# Side-chain substitutions in a nanobody against a Rothia ATP-binding protein

A site made of a helix beside a β-strand poses a mixed chemical problem: a binder must cover nonpolar side chains while supplying partners for backbone groups and nearby charges. The target here is an ATP-binding protein from Rothia, possibly a single domain of it, and the binder is a 120-residue nanobody.

Target sequence: MEIKIGIRHISREVTLETKESVETIRTKVADAITNGSLLEITDDKGATTLVPGEQIGYVELGSEEKRRVGFGVGA

Starting nanobody: QVQLQESGGGLVQAGGSLRLSCAASGSSFIVIGDGWYRQAPGKQRELLASIMSDGRINYADSVKDRFTISRDNAKNTVYLQINSLKPEDTAVYYCNSLTEGSKHRLYNYWGQGTQVTVSS

Structure prediction before any mutation:
Amino acid sequence: MEIKIGIRHISREVTLETKESVETIRTKVADAITNGSLLEITDDKGATTLVPGEQIGYVELGSEEKRRVGFGVGA
Amino acid sequence: QVQLQESGGGLVQAGGSLRLSCAASGSSFIVIGDGWYRQAPGKQRELLASIMSDGRINYADSVKDRFTISRDNAKNTVYLQINSLKPEDTAVYYCNSLTEGSKHRLYNYWGQGTQVTVSS
């Protein structure tokens, strides 16, 4: 799943590919923002991205799965 | 799109109180949670309080005895009652709203901020 993170005061989106589920990412984002903590996302290469919750402007979860469009993933 | 407007800031004497309001307006959206932050000049923005759509409330330890967050769902308005104010509470106070739109898109909307100034 591709995700895009908009960070306050930075015009370029952070784009990364993750194996984590939509539900897991949604929960992590909500927790980081509402608890004032770090969002931690591990990409498909094993690298970890850390974003302070207060710096998150938006998170776009891959609205369509690129490799499984139309297969009802997570239905 | 969602817009947030804070109000209720101003100049207040130490020991005083203010009630901050954050009114949300815009197109259809699902609120996941709302929060209040503050930022003093030269400092990082810090979380003060949050209220989740499921009713969970969180406070920073520094303010938990003095600040109260609440929400009026009918008005899409979040409040922060700030009591026993000290000069160190002087900052711009920001509300935020974490919302979910279609296709698992999460947005963290911020207001423009309201100044709170506490004189000694």

All structures and binding effects described here are computed, and none has been measured. Numbering is sequential along each chain and follows no antibody scheme. Substitutions are always in the nanobody, and each candidate is compared with the best design so far.

Initially, the nanobody's CDR3 loop pairs backbone to backbone with target Gly57, Val59 and Leu61 and reaches the helical residues Arg26, Val29, Ala30 and Ile33. CDR2 meets target Thr34.

## 1. Y107F

Y107F, in CDR3, is predicted to be neutral. Tyrosine and phenylalanine both pack against target Tyr58, which suggests that the hydroxyl adds little in this setting. The starting design is kept.

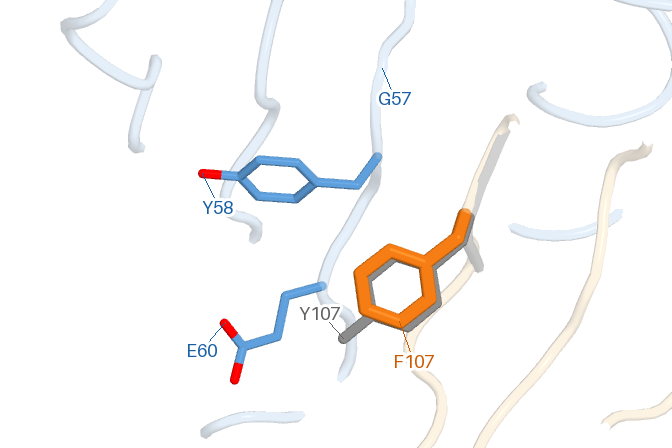
Y107F near target Gly57, Tyr58 and Glu60, with the old side chain gray, the new one orange and target residues blue. Only one of the repeated predictions is pictured each time, with dashes for its possible hydrogen bonds; the discussion ignores those that don't recur across predictions.

## 2. G33V

With G33V in CDR1, the nanobody is predicted to bind better. Glycine has no consistent contact with the target, whereas valine rests against target Ala30 and Thr34. A small branched hydrocarbon plausibly fills empty space over these methyl-bearing residues. Nanobody His104 also gains a hydrogen bond to target Arg26. G33V is carried forward.

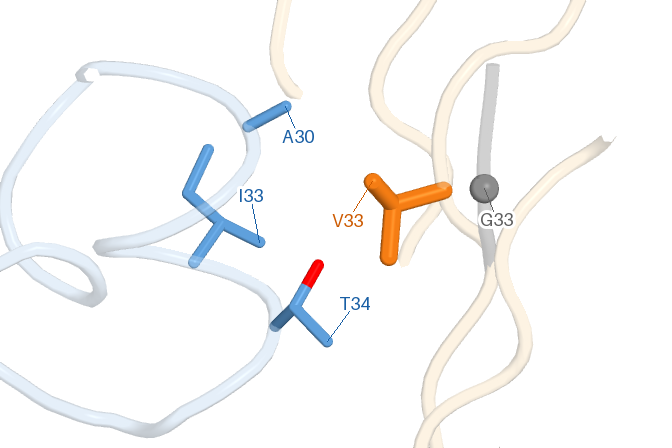
G33V with target Ala30, Ile33 and Thr34.

## 3. K103H

K103H, in CDR3, brings a large predicted loss. The lysine only grazes target Leu61, yet the histidine variant has no reliably modelled binding arrangement. So marginal a contact does not explain the result, and Lys103 stays.

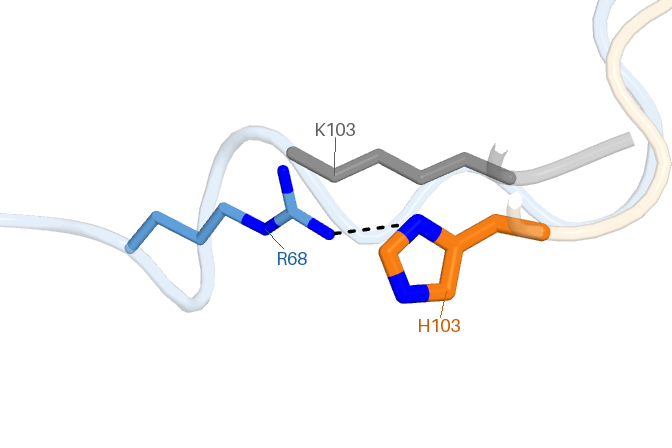
K103H with target Arg68.

## 4. Y107F

Repeated with Val33 in place, Y107F gives weaker predicted binding. Either ring still lies against target Tyr58, so the contacts do not show why this outcome differs from the earlier one. Tyrosine is retained.

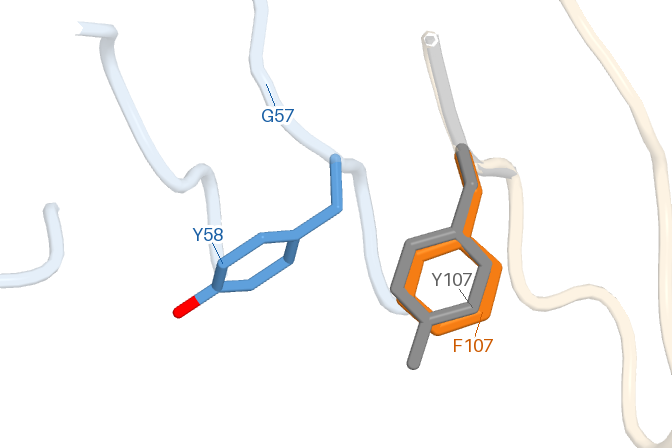
Y107F with target Gly57 and Tyr58.

## 5. N108T

The CDR3 substitution N108T is predicted to be strongly deleterious. Asn108 packs against target Ile33 and Gly57, hydrogen-bonds to the backbone of Ile56 and pairs its own backbone with Gly57. With threonine, the complex cannot be modelled with confidence. This shorter, branched side chain may be unable to reach the backbone as the amide does.

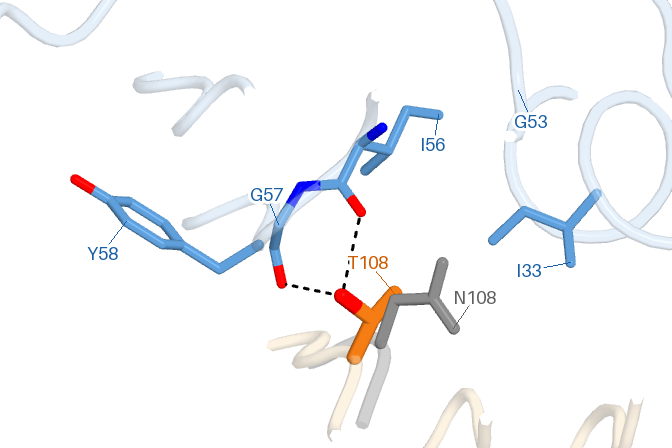
N108T with target Ile33, Gly53, Ile56, Gly57 and Tyr58.

## 6. L98W

Predicted binding is much weaker with L98W in CDR3. Leucine sits on a nonpolar patch of the target helix formed by Val29, Ala30 and Ile33. The tryptophan variant finds no dependable placement, probably because the rigid indole is too large for this space.

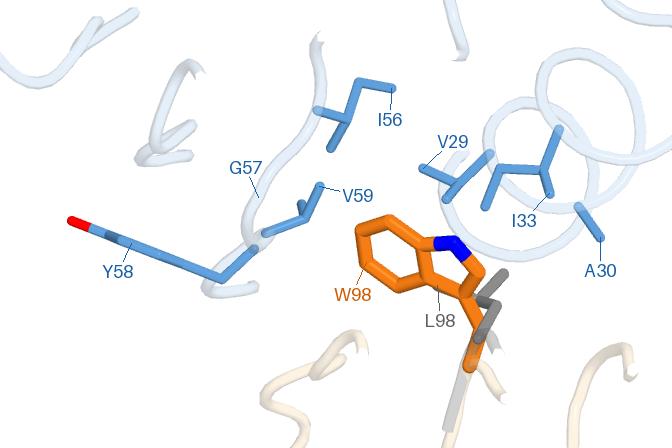
L98W with target Val29, Ala30, Ile33 and Ile56 through Val59.

## 7. R105P

R105P, also in CDR3, is predicted to be harmful. Arginine packs against target Glu60, while proline only brushes Val59. Neighboring nanobody Leu106 picks up contact with target Leu61, but His104 loses both its hydrogen bond to target Arg26 and its backbone pairing with Leu61. Proline restricts backbone geometry and may distort this stretch of the strand pairing.

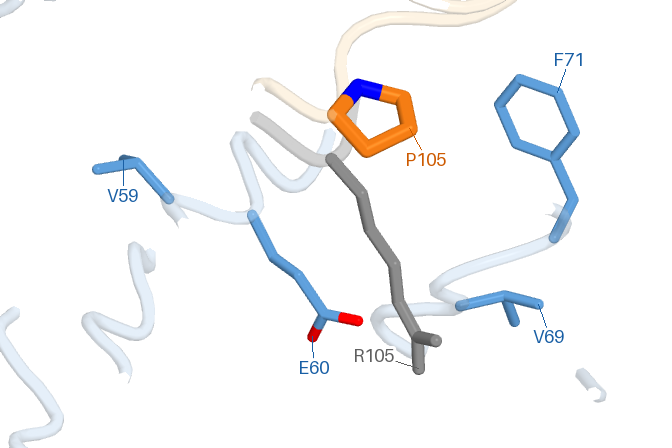
R105P with target Val59, Glu60, Val69 and Phe71.

## 8. E100W

The candidate carrying E100W in CDR3 is predicted to bind far worse. Glu100 lies against target Arg26 and forms a salt bridge with it. Tryptophan removes the negative charge and adds bulk, either of which could explain why no credible complex emerges.

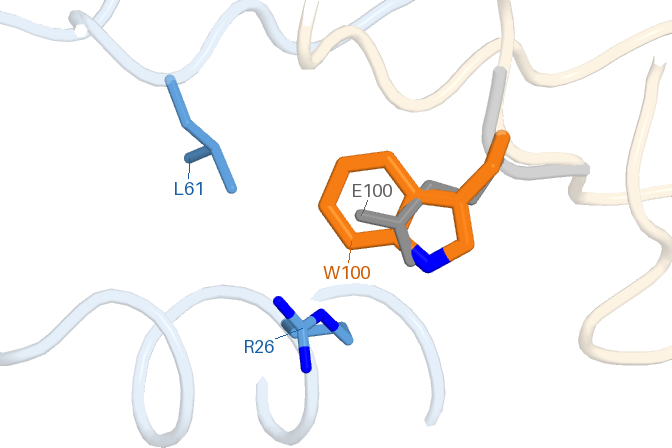
E100W with target Arg26 and Leu61.

## 9. S50N

In CDR2, S50N produces a large predicted loss. Serine nestles against target Thr34 and hydrogen-bonds to its backbone. Asparagine can also donate hydrogen bonds, but the modelled placement of this variant is unreliable. The longer amide may not fit where a compact hydroxyl does.

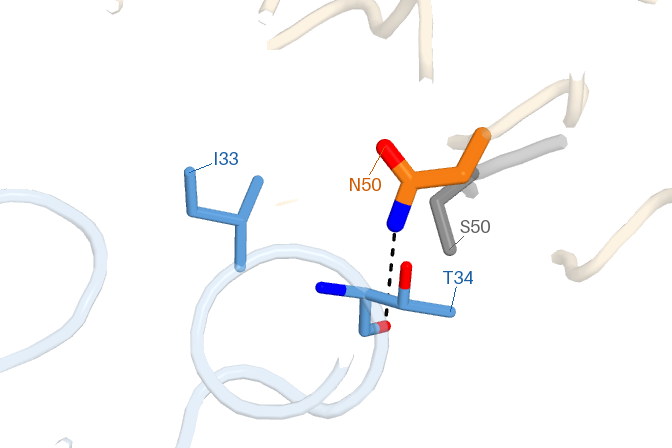
S50N with target Ile33 and Thr34.

## 10. L106I

The CDR3 substitution L106I is predicted to be very harmful. Leucine spans the target's helix and strand, touching Arg26, Val29 and Val59. Isoleucine keeps the packing and backbone bond with Val59 and adds Leu61, but loses the helical residues.

The wider interface shifts too. Nanobody Leu47 gains contact with target Thr34, and Arg105 gains packing on target Tyr58 and a salt bridge to Glu13. Nanobody Arg45 also moves away from the like charge of target Arg8. However, nanobody Val33 leaves target Thr34, and Tyr37 leaves target Glu54. Branching closer to the backbone appears to cost a fit that the new contacts cannot replace.

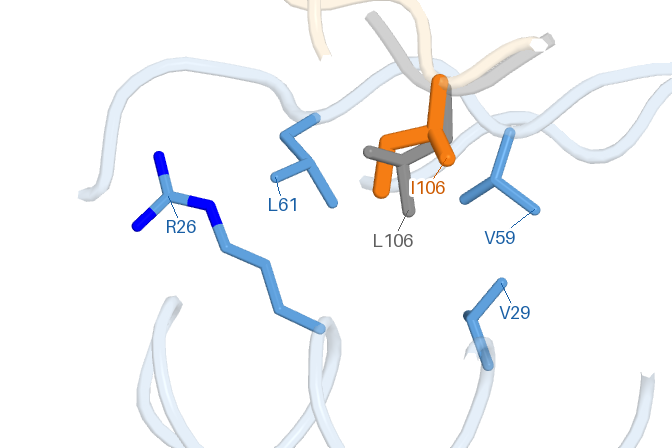
L106I with target Arg26, Val29, Val59 and Leu61.

## 11. H104G

H104G, in CDR3, makes predicted binding much weaker. Histidine packs against target Val22 and Leu61, hydrogen-bonds to Arg26 and pairs its backbone with Leu61. The glycine variant has no trustworthy bound structure. Removing the ring eliminates the side-chain contacts, and added flexibility may loosen the backbone pairing.

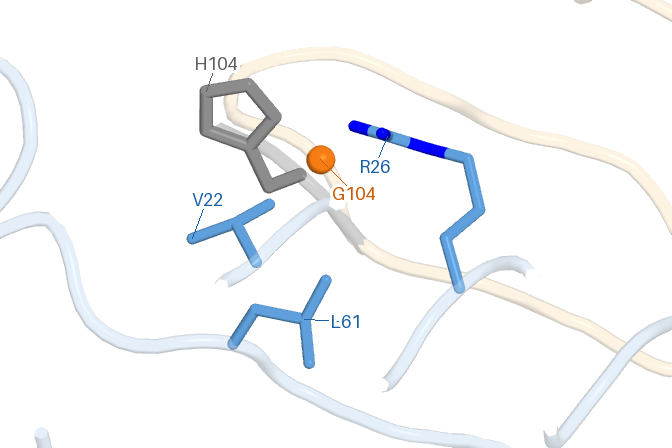
H104G laid onto the earlier design's pose, with target Val22, Arg26 and Leu61.

## 12. E100Y

E100Y is predicted to be severely deleterious. As with tryptophan, the complex cannot be confidently placed once glutamate's salt bridge to target Arg26 is removed. Both results fit a need for negative charge, although two bulky replacements cannot separate charge from size.

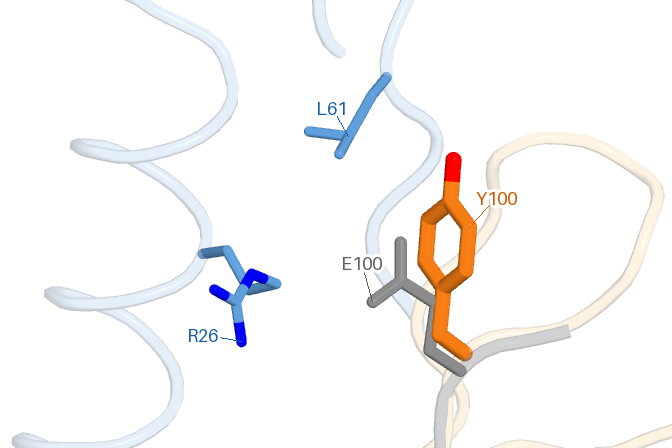
E100Y with target Arg26 and Leu61.

## 13. Y107R

With Y107R, the nanobody is predicted to bind worse. Arginine packs against target Tyr58, just as tyrosine and phenylalanine do. Keeping that contact is evidently not enough, and the contacts leave the loss unexplained.

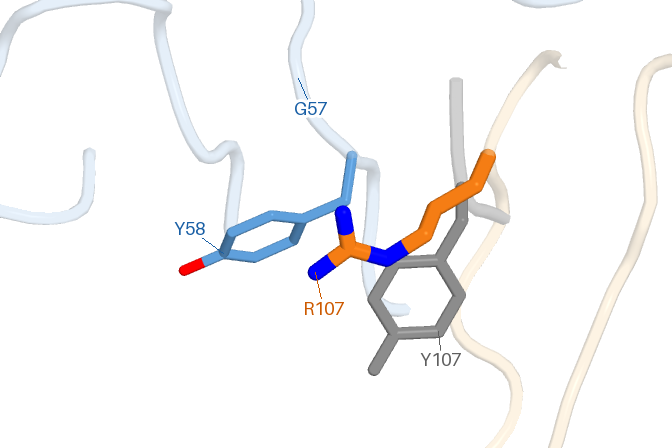
Y107R with target Gly57 and Tyr58.

## 14. M52N

M52N, in CDR2, gives a predicted gain. Methionine simply packs against target Thr34, whereas asparagine hydrogen-bonds to it. Threonine has a polar as well as a nonpolar side, and a short amide seems to suit it better from this position than a long thioether. M52N joins G33V in the best design so far.

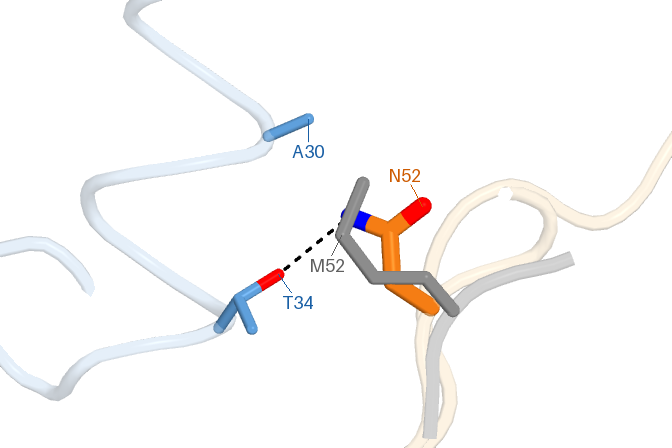
M52N with target Ala30 and Thr34.

## 15. N96Q

For N96Q, at the base of CDR3, the predicted loss is large. Asparagine makes only glancing contact with target Ile33, yet lengthening it by a methylene leaves no convincing model of the complex. That contact does not account for the effect, though crowding beneath the loop is a possibility.

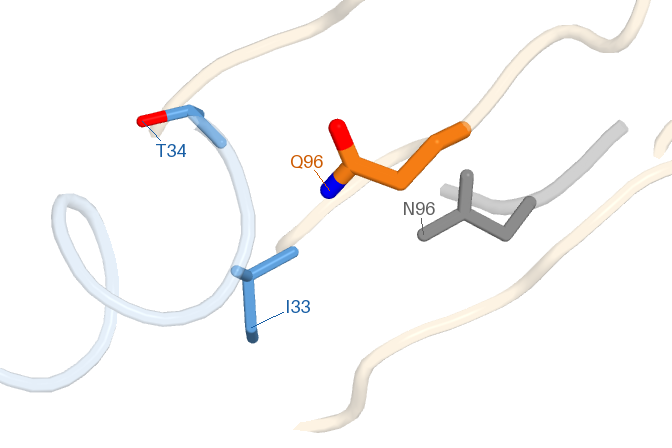
N96Q with target Ile33 and Thr34.

## 16. Y107F

Alongside Val33 and Asn52, Y107F is predicted to be harmless, with no clear benefit. Packing against target Tyr58 again persists. Phenylalanine is thus predicted to be neutral in two backgrounds and deleterious in one, and Tyr107 stays.

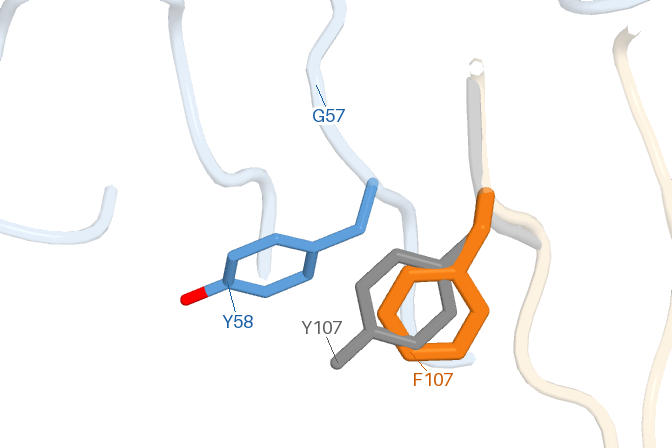
Y107F beside target Gly57 and Tyr58.

## The final design and what the target favors

The best design overall carries G33V and M52N. It is predicted to bind far better than the starting nanobody, although confidence in its modelled interface is only moderate.

Final nanobody: QVQLQESGGGLVQAGGSLRLSCAASGSSFIVIVDGWYRQAPGKQRELLASINSDGRINYADSVKDRFTISRDNAKNTVYLQINSLKPEDTAVYYCNSLTEGSKHRLYNYWGQGTQVTVSS

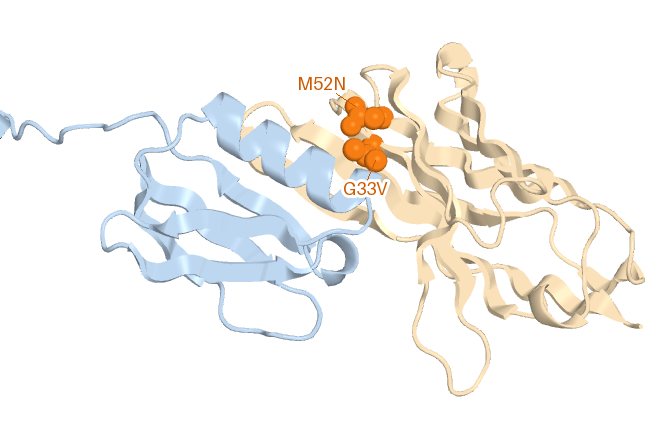
The whole final complex, with the target pale blue, the nanobody pale orange and side chains that differ from the start as orange spheres.

Along the target helix, the predictions favor closely sized side chains. Nanobody position 33 suits a small hydrophobic residue such as valine, which in the final model covers target Ala30, Ile33 and Thr34. Position 98 suits leucine over the adjoining nonpolar patch. Around target Thr34, compact hydrogen-bonding residues are preferred: serine at 50 and asparagine at 52. The final model also shows nanobody Asn58 bonding to the Thr34 backbone and Arg56 forming a salt bridge with target Asp31, though neither position is tested by substitution.

Along the target strand, the predictions favor intact backbone pairing through nanobody His104, Leu106 and Asn108. Histidine covers target Leu61, leucine bridges strand and helix, and asparagine reaches the backbone of target Ile56. Nanobody Glu100 supplies a counter-charge for target Arg26, and neither replacement improves on Tyr107 against target Tyr58.

The predictions disfavor large aromatics at nanobody positions 98 and 100, longer side chains at 50 and 96, β-branching at 106 and 108, and glycine at 104 or proline at 105. They also favor leaving Lys103 in place, since even a residue that scarcely meets the target can matter to the modelled complex.